Shaping a Minibinder Against Pseudomonas PraB

A phenylalanine projects from a loop of PraB, the alkane oxidation protein activator of Pseudomonas. Together with a second phenylalanine and a pair of prolines, it marks the site addressed here by a 90-residue helical minibinder. All structures and all shifts in binding are computed, and none has been checked by experiment.

Target sequence: MGSLLRRVASTLLLTSGVGVGSVALAAEFSPAGPFTSAAGTLTIRTPSTFGSPLTCGLTVAGNVSAFTGVHINTFSITGPGFCSLLKTTVLGWRVNAFSPTSALVDDVGFSITIPPATHCGPNQIYASWNYASHQLTVFNQALSGNCTLERMELTLPTLSIAN

Starting binder: NEEEERMKKLRKEFKKIAKKVAKLLEKIAEKNAKKGDKNEALEEDLRHLRVHLKVFRDQFADADDPKEMEQLVSMLRGMLEKVQKLEKAQ

In silico complex, binder last:
């Protein structure tokens, strides 16, 4: 084995045997099935906003799969004029619990189609999860295309991270 | 009335900055036109910036919400900064 850490970890698990029998609980969003978010927000800085923050309303909907996590495939971006030009990626986003208080969001991207066009992402971003408010919060995540997702707040009232 | 005074100030500021951007874009275009070796990529960038300025002007003319007006002024300040850097690089 080339990695000393992998060999040592394997050996320790073997030598510790059944006595170290901690149950590693995988963090997962639940319950399975469809969901809709409460009203949320996003703030993004892009080349089309010339680095200024653009704050819009955001609601999402999707489905939770027991094996593949949360799939967000419906997005409603609302707000004053320039927010109507902000679109999400067509692929949708995938949210996977990373711990009881965190998640990774895959395929996050945005576009603004007026020239010169903006194309942010797609990228994986980090989000915090608040179990009491059921809120997923993203803070200051860089996206390709000279974009920054400064803040995103989504409340998913029917979802929890279980382990 | 305080909201009306705020909007009046925002209209003044928007007009001032938009005029500065337009003048700088014209200056850059004139410099590029005088070059023996025209930069065609720059000409296309200038065309896009003029379209973008028109979009900002059109949206600002229709805005009746101070928050939207403030966002548009903020974006226009960012545009001015970018165009100033572009002018310097010429």
């Amino acid at each position: 084995m080339g990695s000393l850490l992998r060999r040592v970890a394997s050996t320790l698990l073997l030598t510790s045997g059944v006595g170290v029998g901690s149950v590693a609980l995988a963090a997962e969003f639940s319950p399975a099935g469809p969901f809709t978010s409460a009203a949320g927000t996003l703030t993004i800085r892009t080349p089309s906003t010339f680095g200024s923050p653009l704050t819009c309303g955001l609601t999402v909907a999707g489905n939770v799969s027991a094996f593949t996590g949360v799939h967000i495939n419906t997005f409603s971006i609302t707000g004053p004029g320039f927010c109507s030009l902000l679109k999400t990626t067509v692929l949708g986003w995938r949210v996977n619990a990373f711990s009881p208080t965190s998640a990774l969001v895959d395929d996050v991207g945005f576009s603004i189609t007026i020239p010169p066009a903006t194309h942010c992402g797609p990228n994986q971003i980090y989000a915090s999860w608040n179990y009491a408010s059921h809120q997923l919060t993203v803070f200051n995540q860089a996206l390709s295309g000279n974009c920054t997702l400064e803040r995103m707040e989504l409340t998913l009232p029917t979802l929890s991270i279980a382990n | 009335n305080e909201e009306e005074e705020r909007m009046k100030k925002l209209r003044k500021e928007f007009k001032k900055i938009a005029k500065k951007v337009a003048k700088l874009l014209e200056k850059i275009a004139e410099k590029n036109a005088k070059k023996g070796d025209k930069n065609e990529a720059l000409e296309e960038d200038l065309r896009h910036l003029r379209v973008h300025l028109k979009v900002f002007r059109d949206q600002f003319a229709d805005a009746d919400d101070p928050k939207e007006m403030e966002q548009l002024v903020s974006m226009l300040r960012g545009m001015l900064e970018k165009v100033q850097k572009l002018e310097k690089a010429q």

The binder presents its second and third helices to the target. The loop phenylalanine, target Phe50, meets binder Leu49, His52, Phe56, Met79 and Lys82. Binder Phe56 and Met75 rest on target Phe82, while binder His52 reaches target Ile114, Pro115 and Pro116. Each mutant is made from the best design so far, the incumbent, and is judged against it.

Mutant: Gln59Phe; predicted classification: strongly affinity-enhancing. On the second helix, the glutamine touches only target Gly81. The phenylalanine keeps that contact and extends to target Phe82 and Leu85, and binder Gln71 gains a hydrogen bond to the backbone of target Thr55. The ring probably covers a nonpolar patch that the amide leaves open. This mutant becomes the incumbent.

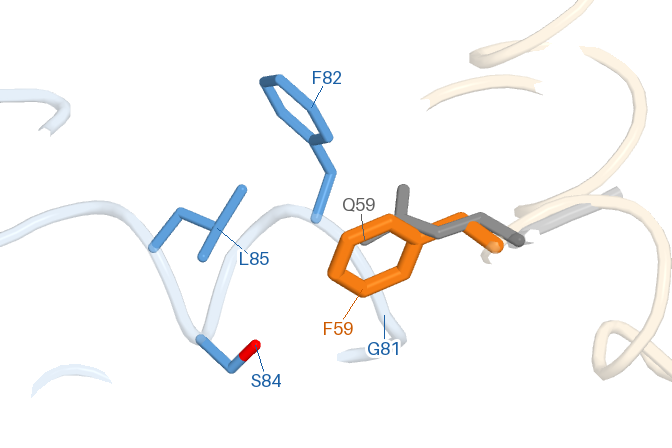
Gln59Phe beside target Gly81, Phe82 and Leu85, with the old side chain gray, the new one orange and target residues blue. Here and below, any dashes link polar atoms that lie close in one sampled model; the discussion ignores those that don't recur across predictions.

For the Met79Gln variant, the interface with the target is predicted to bind far worse. Both side chains reach from the third helix to target Phe50, but the hydrogen bond from binder Gln71 disappears. Glutamine is about as long as methionine, so the likely fault is polarity: an amide gives up favorable contacts with water to lie against a ring. Met79 stays.

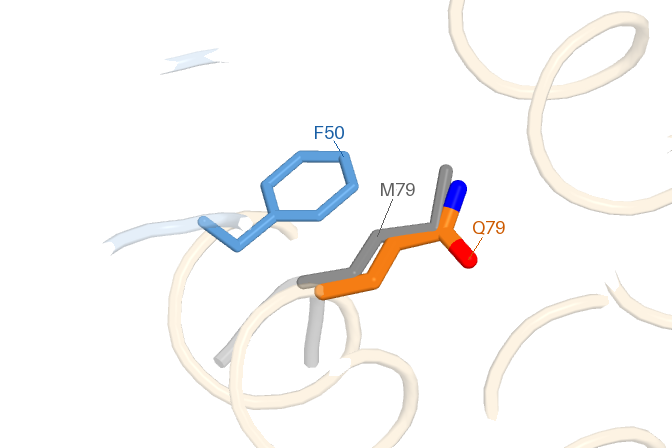
Met79Gln beside target Phe50.

The computed affinity of the Phe59Val/Ser74Tyr variant, set against the incumbent, comes out far behind. Valine still touches target Gly81 and Phe82 but falls short of Leu85. On the third helix, tyrosine lies against target Ser52 without the hydrogen bonds that the serine makes. Binder Leu72 gains target Phe82, but Leu49 leaves target Phe50 and Gln71 loses its hydrogen bond. Either edit could be responsible, and neither is kept.

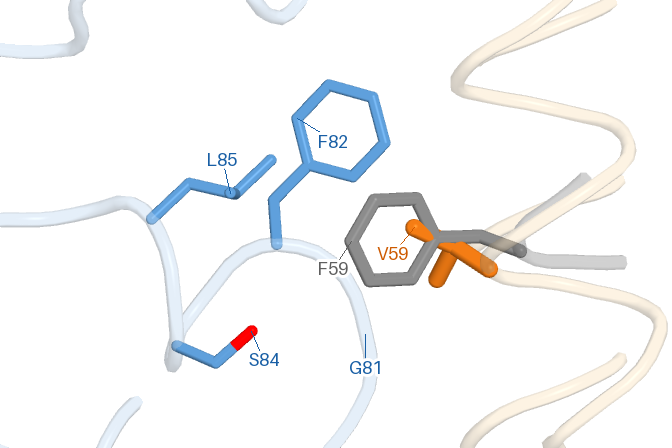
Phe59Val beside target Gly81, Phe82 and Leu85.

Mutant: Phe56Lys/Met75Arg; predicted classification: strongly affinity-reducing. In the incumbent, binder Phe56 touches both target phenylalanines, and Met75 lies against target Thr49, Ser52 and Phe82. The mutant cannot be placed reliably on the target, so its contacts are unknown. Burying positive charge in this largely nonpolar center is a plausible cost, although the edits cannot be separated. Both are discarded.

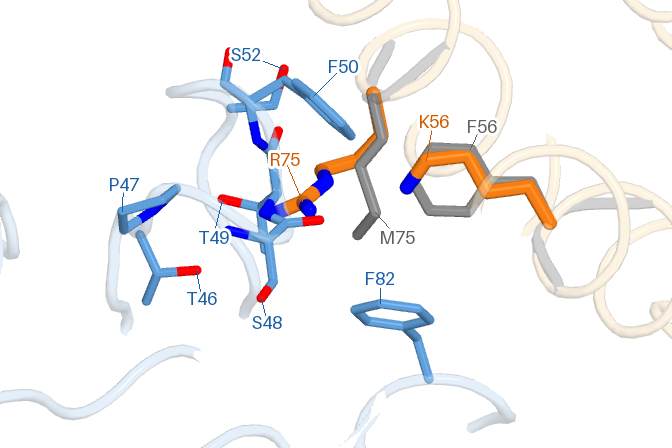
Met75Arg and Phe56Lys, laid onto the earlier design's pose, near target Thr49, Phe50, Ser52 and Phe82.

For the His48Glu/Met79Gln variant, the model predicts weaker binding. On the second helix, histidine touches target Pro115 and Pro116, whereas glutamate touches only Pro115, which binder His52 now also packs against. Gln79 again meets target Phe50. The loss is smaller than with Met79Gln alone, hinting that the glutamate offsets some of it. The incumbent stands.

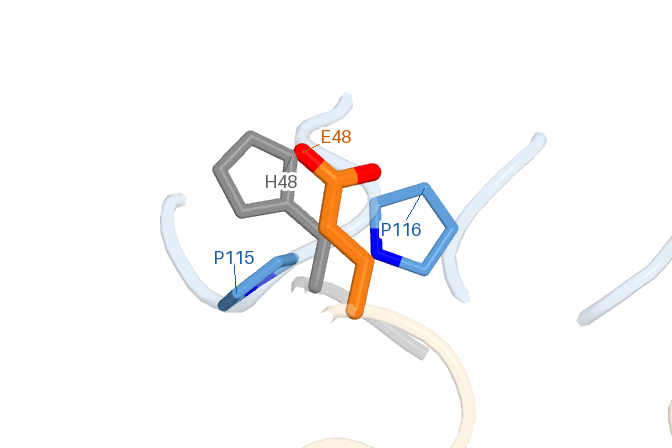
His48Glu beside target Pro115 and Pro116.

The expected affinity of the Met79Trp variant falls well below the incumbent's. Methionine fits against target Phe50, but with tryptophan no dependable binding arrangement emerges. The rigid double ring may simply be too large. Taken with the glutamine result, this suggests that the position needs a side chain both nonpolar and slender, and Met79 is retained.

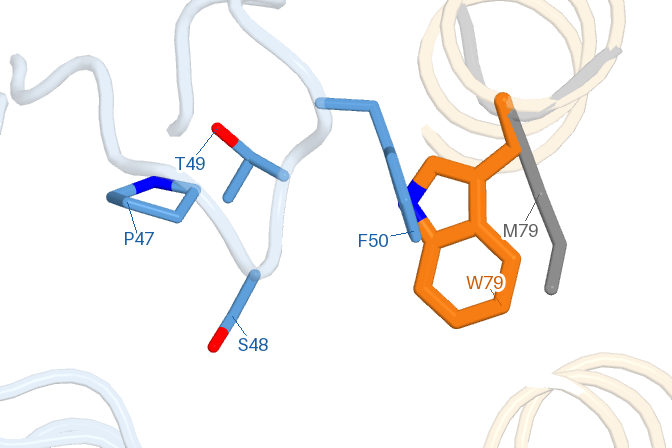
Met79Trp, laid onto the earlier design's pose, near target Ser48, Thr49 and Phe50.

Mutant: Met75Ile/Gly78Val; predicted classification: strongly affinity-reducing. Binder Met75 sits against target Thr49, Ser52 and Phe82, and Gly78, a turn along the helix, just grazes target Phe50. The mutant's placement is too uncertain to assign contacts. Both new residues branch close to the backbone and may crowd a closely fitting surface, though neither is tested alone. The pair is dropped.

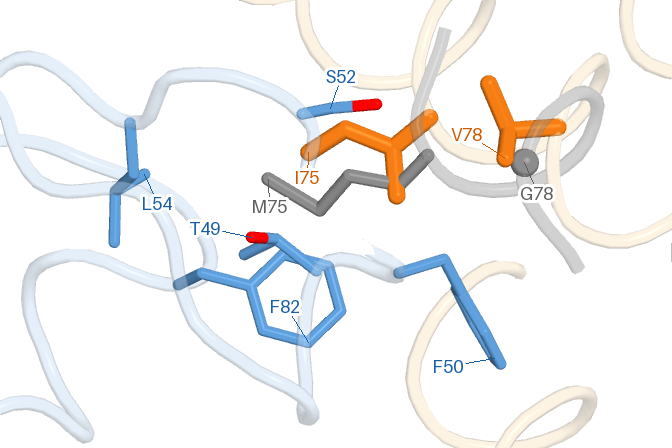
Met75Ile and Gly78Val near target Thr49, Phe50, Ser52 and Phe82.

For the Lys67Phe/Lys82Tyr variant, the interface is predicted to bind better. These positions flank the contact face of the third helix. Lys67 has no lasting partner, whereas the phenylalanine settles on target Thr55. At binder position 82, tyrosine takes over the lysine's contact with target Phe50, offering a ring in place of a flexible charged chain. Added nonpolar contact at either end could explain the gain, and both edits pass into the new incumbent.

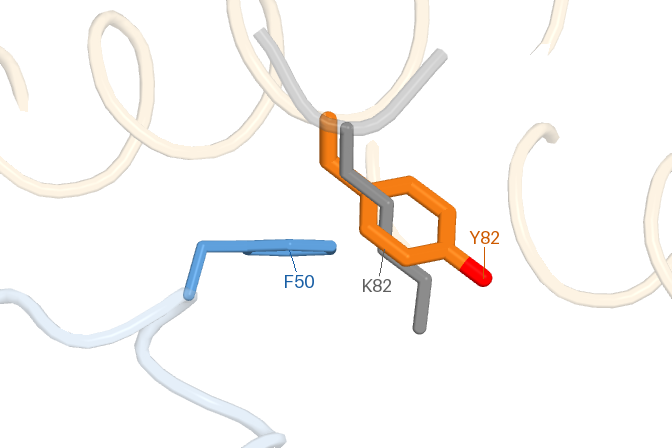
Lys82Tyr beside target Phe50.

The modelled affinity of the His48Glu/Ser74Gly variant, set against the incumbent, comes out ahead. Glutamate touches target Pro115, as the histidine does in this background. Glycine surrenders the serine's hydrogen bonds to target Ser52 and hardly meets it, while binder Gln71 gains contact with target Leu54. Removing the side chain may let the helix settle more comfortably, but the contacts do not establish which edit helps. Both are carried forward.

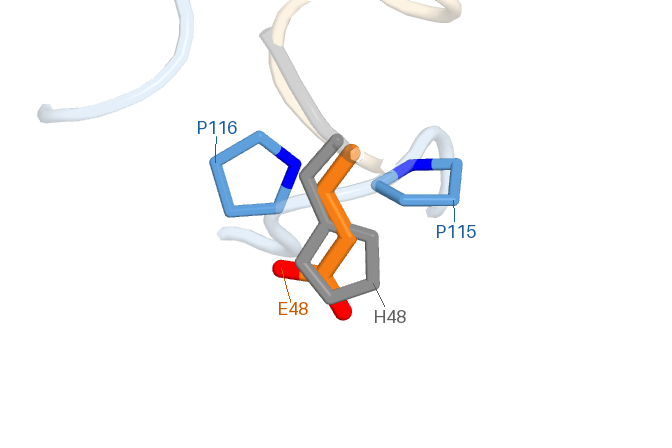
His48Glu next to target Pro115 and Pro116.

Mutant: Met75His; predicted classification: strongly affinity-reducing. Histidine keeps the methionine's partners, adds target Leu54 and makes a further hydrogen bond to target Ser52. Binder His52 and Leu72 also pick up target Phe82, but Glu68 loses its hydrogen bond to the backbone of target Gly81. A longer list of contacts need not mean a better fit: a rigid polar ring probably suits this space less well than a pliable nonpolar chain. Met75 remains.

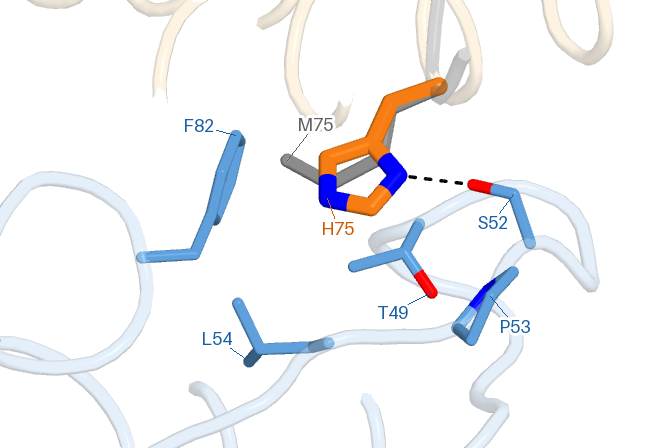
Met75His among target Thr49, Ser52, Leu54 and Phe82.

For the Glu48Lys/Glu68Leu variant, predicted binding is much weaker. Lysine preserves the contact with target Pro115. On the third helix, leucine still touches target Pro80 but cannot reproduce the glutamate's hydrogen bond to the Gly81 backbone. Binder Gln71 loses its bond too, and new contacts with target Phe82 and Ser52 do not compensate. The missing backbone bonds are a reasonable suspect, though the charge reversal may contribute. Neither edit is adopted.

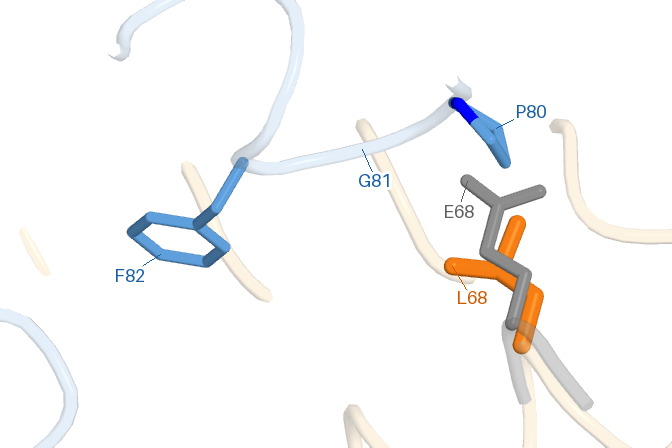
Glu68Leu beside target Pro80, Gly81 and Phe82.

The computed affinity of the Glu87Asp variant comes out even with the incumbent's. This position lies near the end of the third helix, and neither residue holds a contact with the target. Shortening the side chain while keeping its charge appears to matter little, and the incumbent is unchanged.

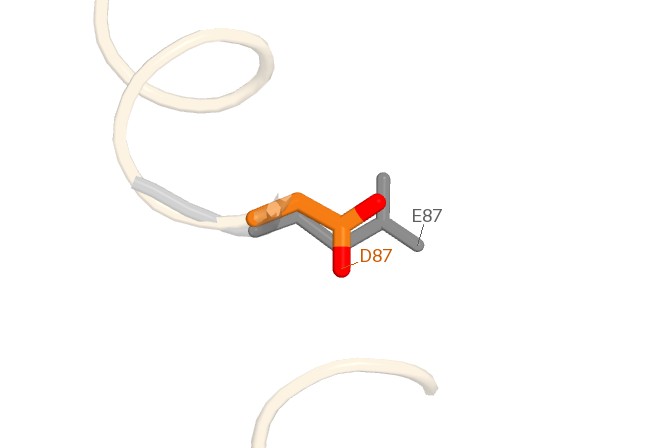
Glu87Asp, with no target residue close enough to be drawn.

Mutant: Phe56Gln; predicted classification: affinity-neutral. Glutamine keeps target Phe82 but leaves Phe50. Binder His52 loses its packing on target Ser48 and its hydrogen bond to Pro115, and Met75 loses packing on target Ser52. Meanwhile binder His52 and Leu72 gain target Phe82, which may make up the difference. This tolerance points toward Met75Arg in the earlier Phe56Lys/Met75Arg loss, although glutamine does not test a charge. Phe56 stays.

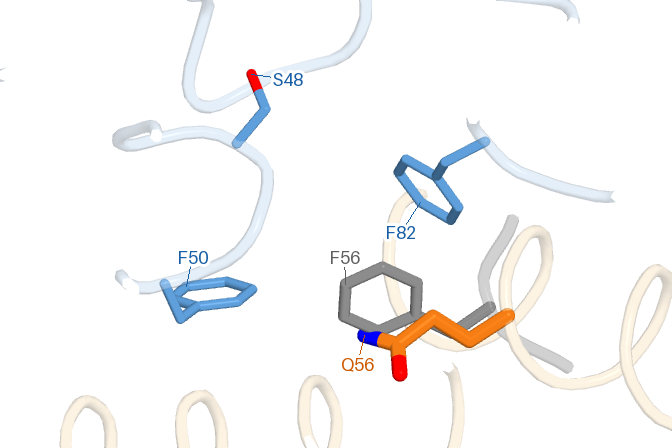
Phe56Gln near target Ser48, Phe50 and Phe82.

For the Glu48Arg variant, the interface is expected to bind about as well as before. Arginine touches target Pro116 instead of Pro115, and binder His52 loses its Pro116 contact and its hydrogen bond to Pro115. Since either charge is accepted here, Glu68Leu becomes the likelier cause of the Glu48Lys/Glu68Leu loss. Glu48 is retained.

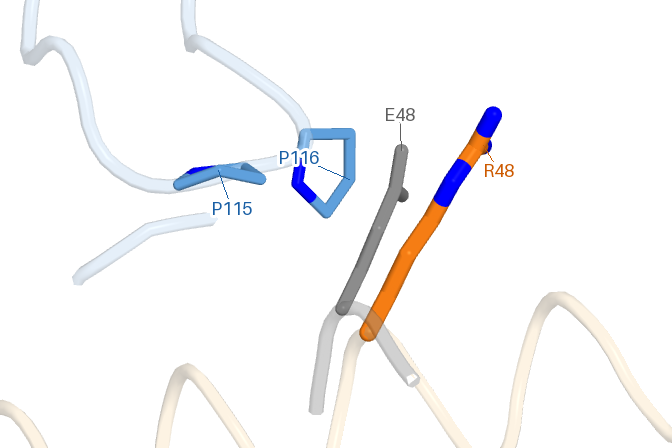
Glu48Arg beside target Pro115 and Pro116.

The predicted affinity of the Asn1Ser variant is level with the incumbent's. Neither small polar residue engages the target from the binder's amino terminus. Binder Gln71 gains some packing on target Thr55, with no evident link to the edit, which is not kept.

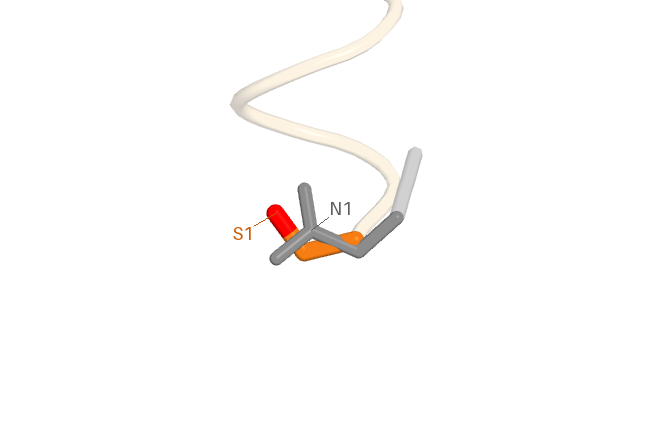
Asn1Ser, with no target residue within drawing range.

Mutant: Val83Leu; predicted classification: affinity-neutral. Although it follows binder Tyr82 on the third helix, this position makes no stable target contact with either side chain. The extra carbon apparently adds nothing to the interface, and Val83 stays.

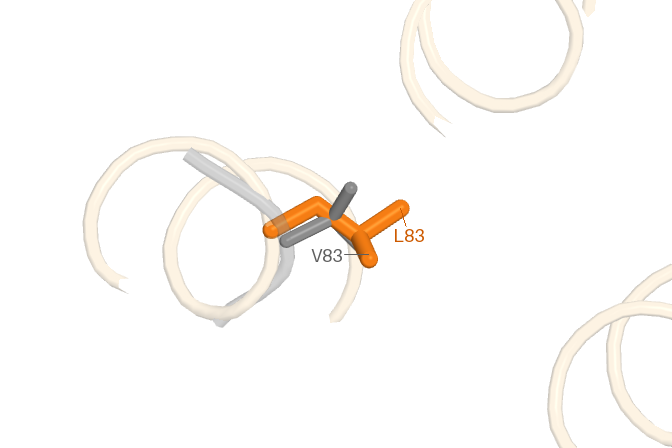
Val83Leu, shown without any nearby target residue.

The best design overall carries His48Glu/Gln59Phe/Lys67Phe/Ser74Gly/Lys82Tyr. Its interface is modelled with confidence, and it is predicted to bind far better than the starting binder.

Final binder: NEEEERMKKLRKEFKKIAKKVAKLLEKIAEKNAKKGDKNEALEEDLRELRVHLKVFRDFFADADDPFEMEQLVGMLRGMLEYVQKLEKAQ

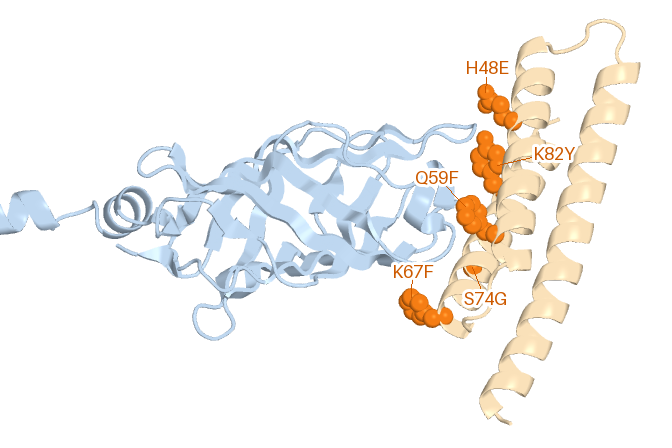
The whole final complex, with the target pale blue, the binder pale orange and side chains that differ from the start as orange spheres.

The predictions favor a binder that covers both target phenylalanines with well-fitted nonpolar side chains. The clearest preferences are for phenylalanine at binder position 59, spanning target Gly81, Phe82 and Leu85, and for flexible methionines at binder positions 75 and 79, against target Phe82 and Phe50 respectively. Aromatic residues at binder positions 67 and 82 are favored as a pair, as is glycine at 74 together with glutamate at 48.

Around this center, the favored design holds the target's backbone with polar side chains: binder His52 bonds to target Ser48 and Pro115, Glu68 to target Gly81, and Gln71 to target Thr55. Binder position 48 tolerates either charge, and 56 accepts glutamine. The predictions argue against polar or bulky replacements for the methionines and, less directly, against branching at binder positions 75 and 78 or removing the hydrogen-bonding group at 68. Conservative edits away from the target offer no predicted gain.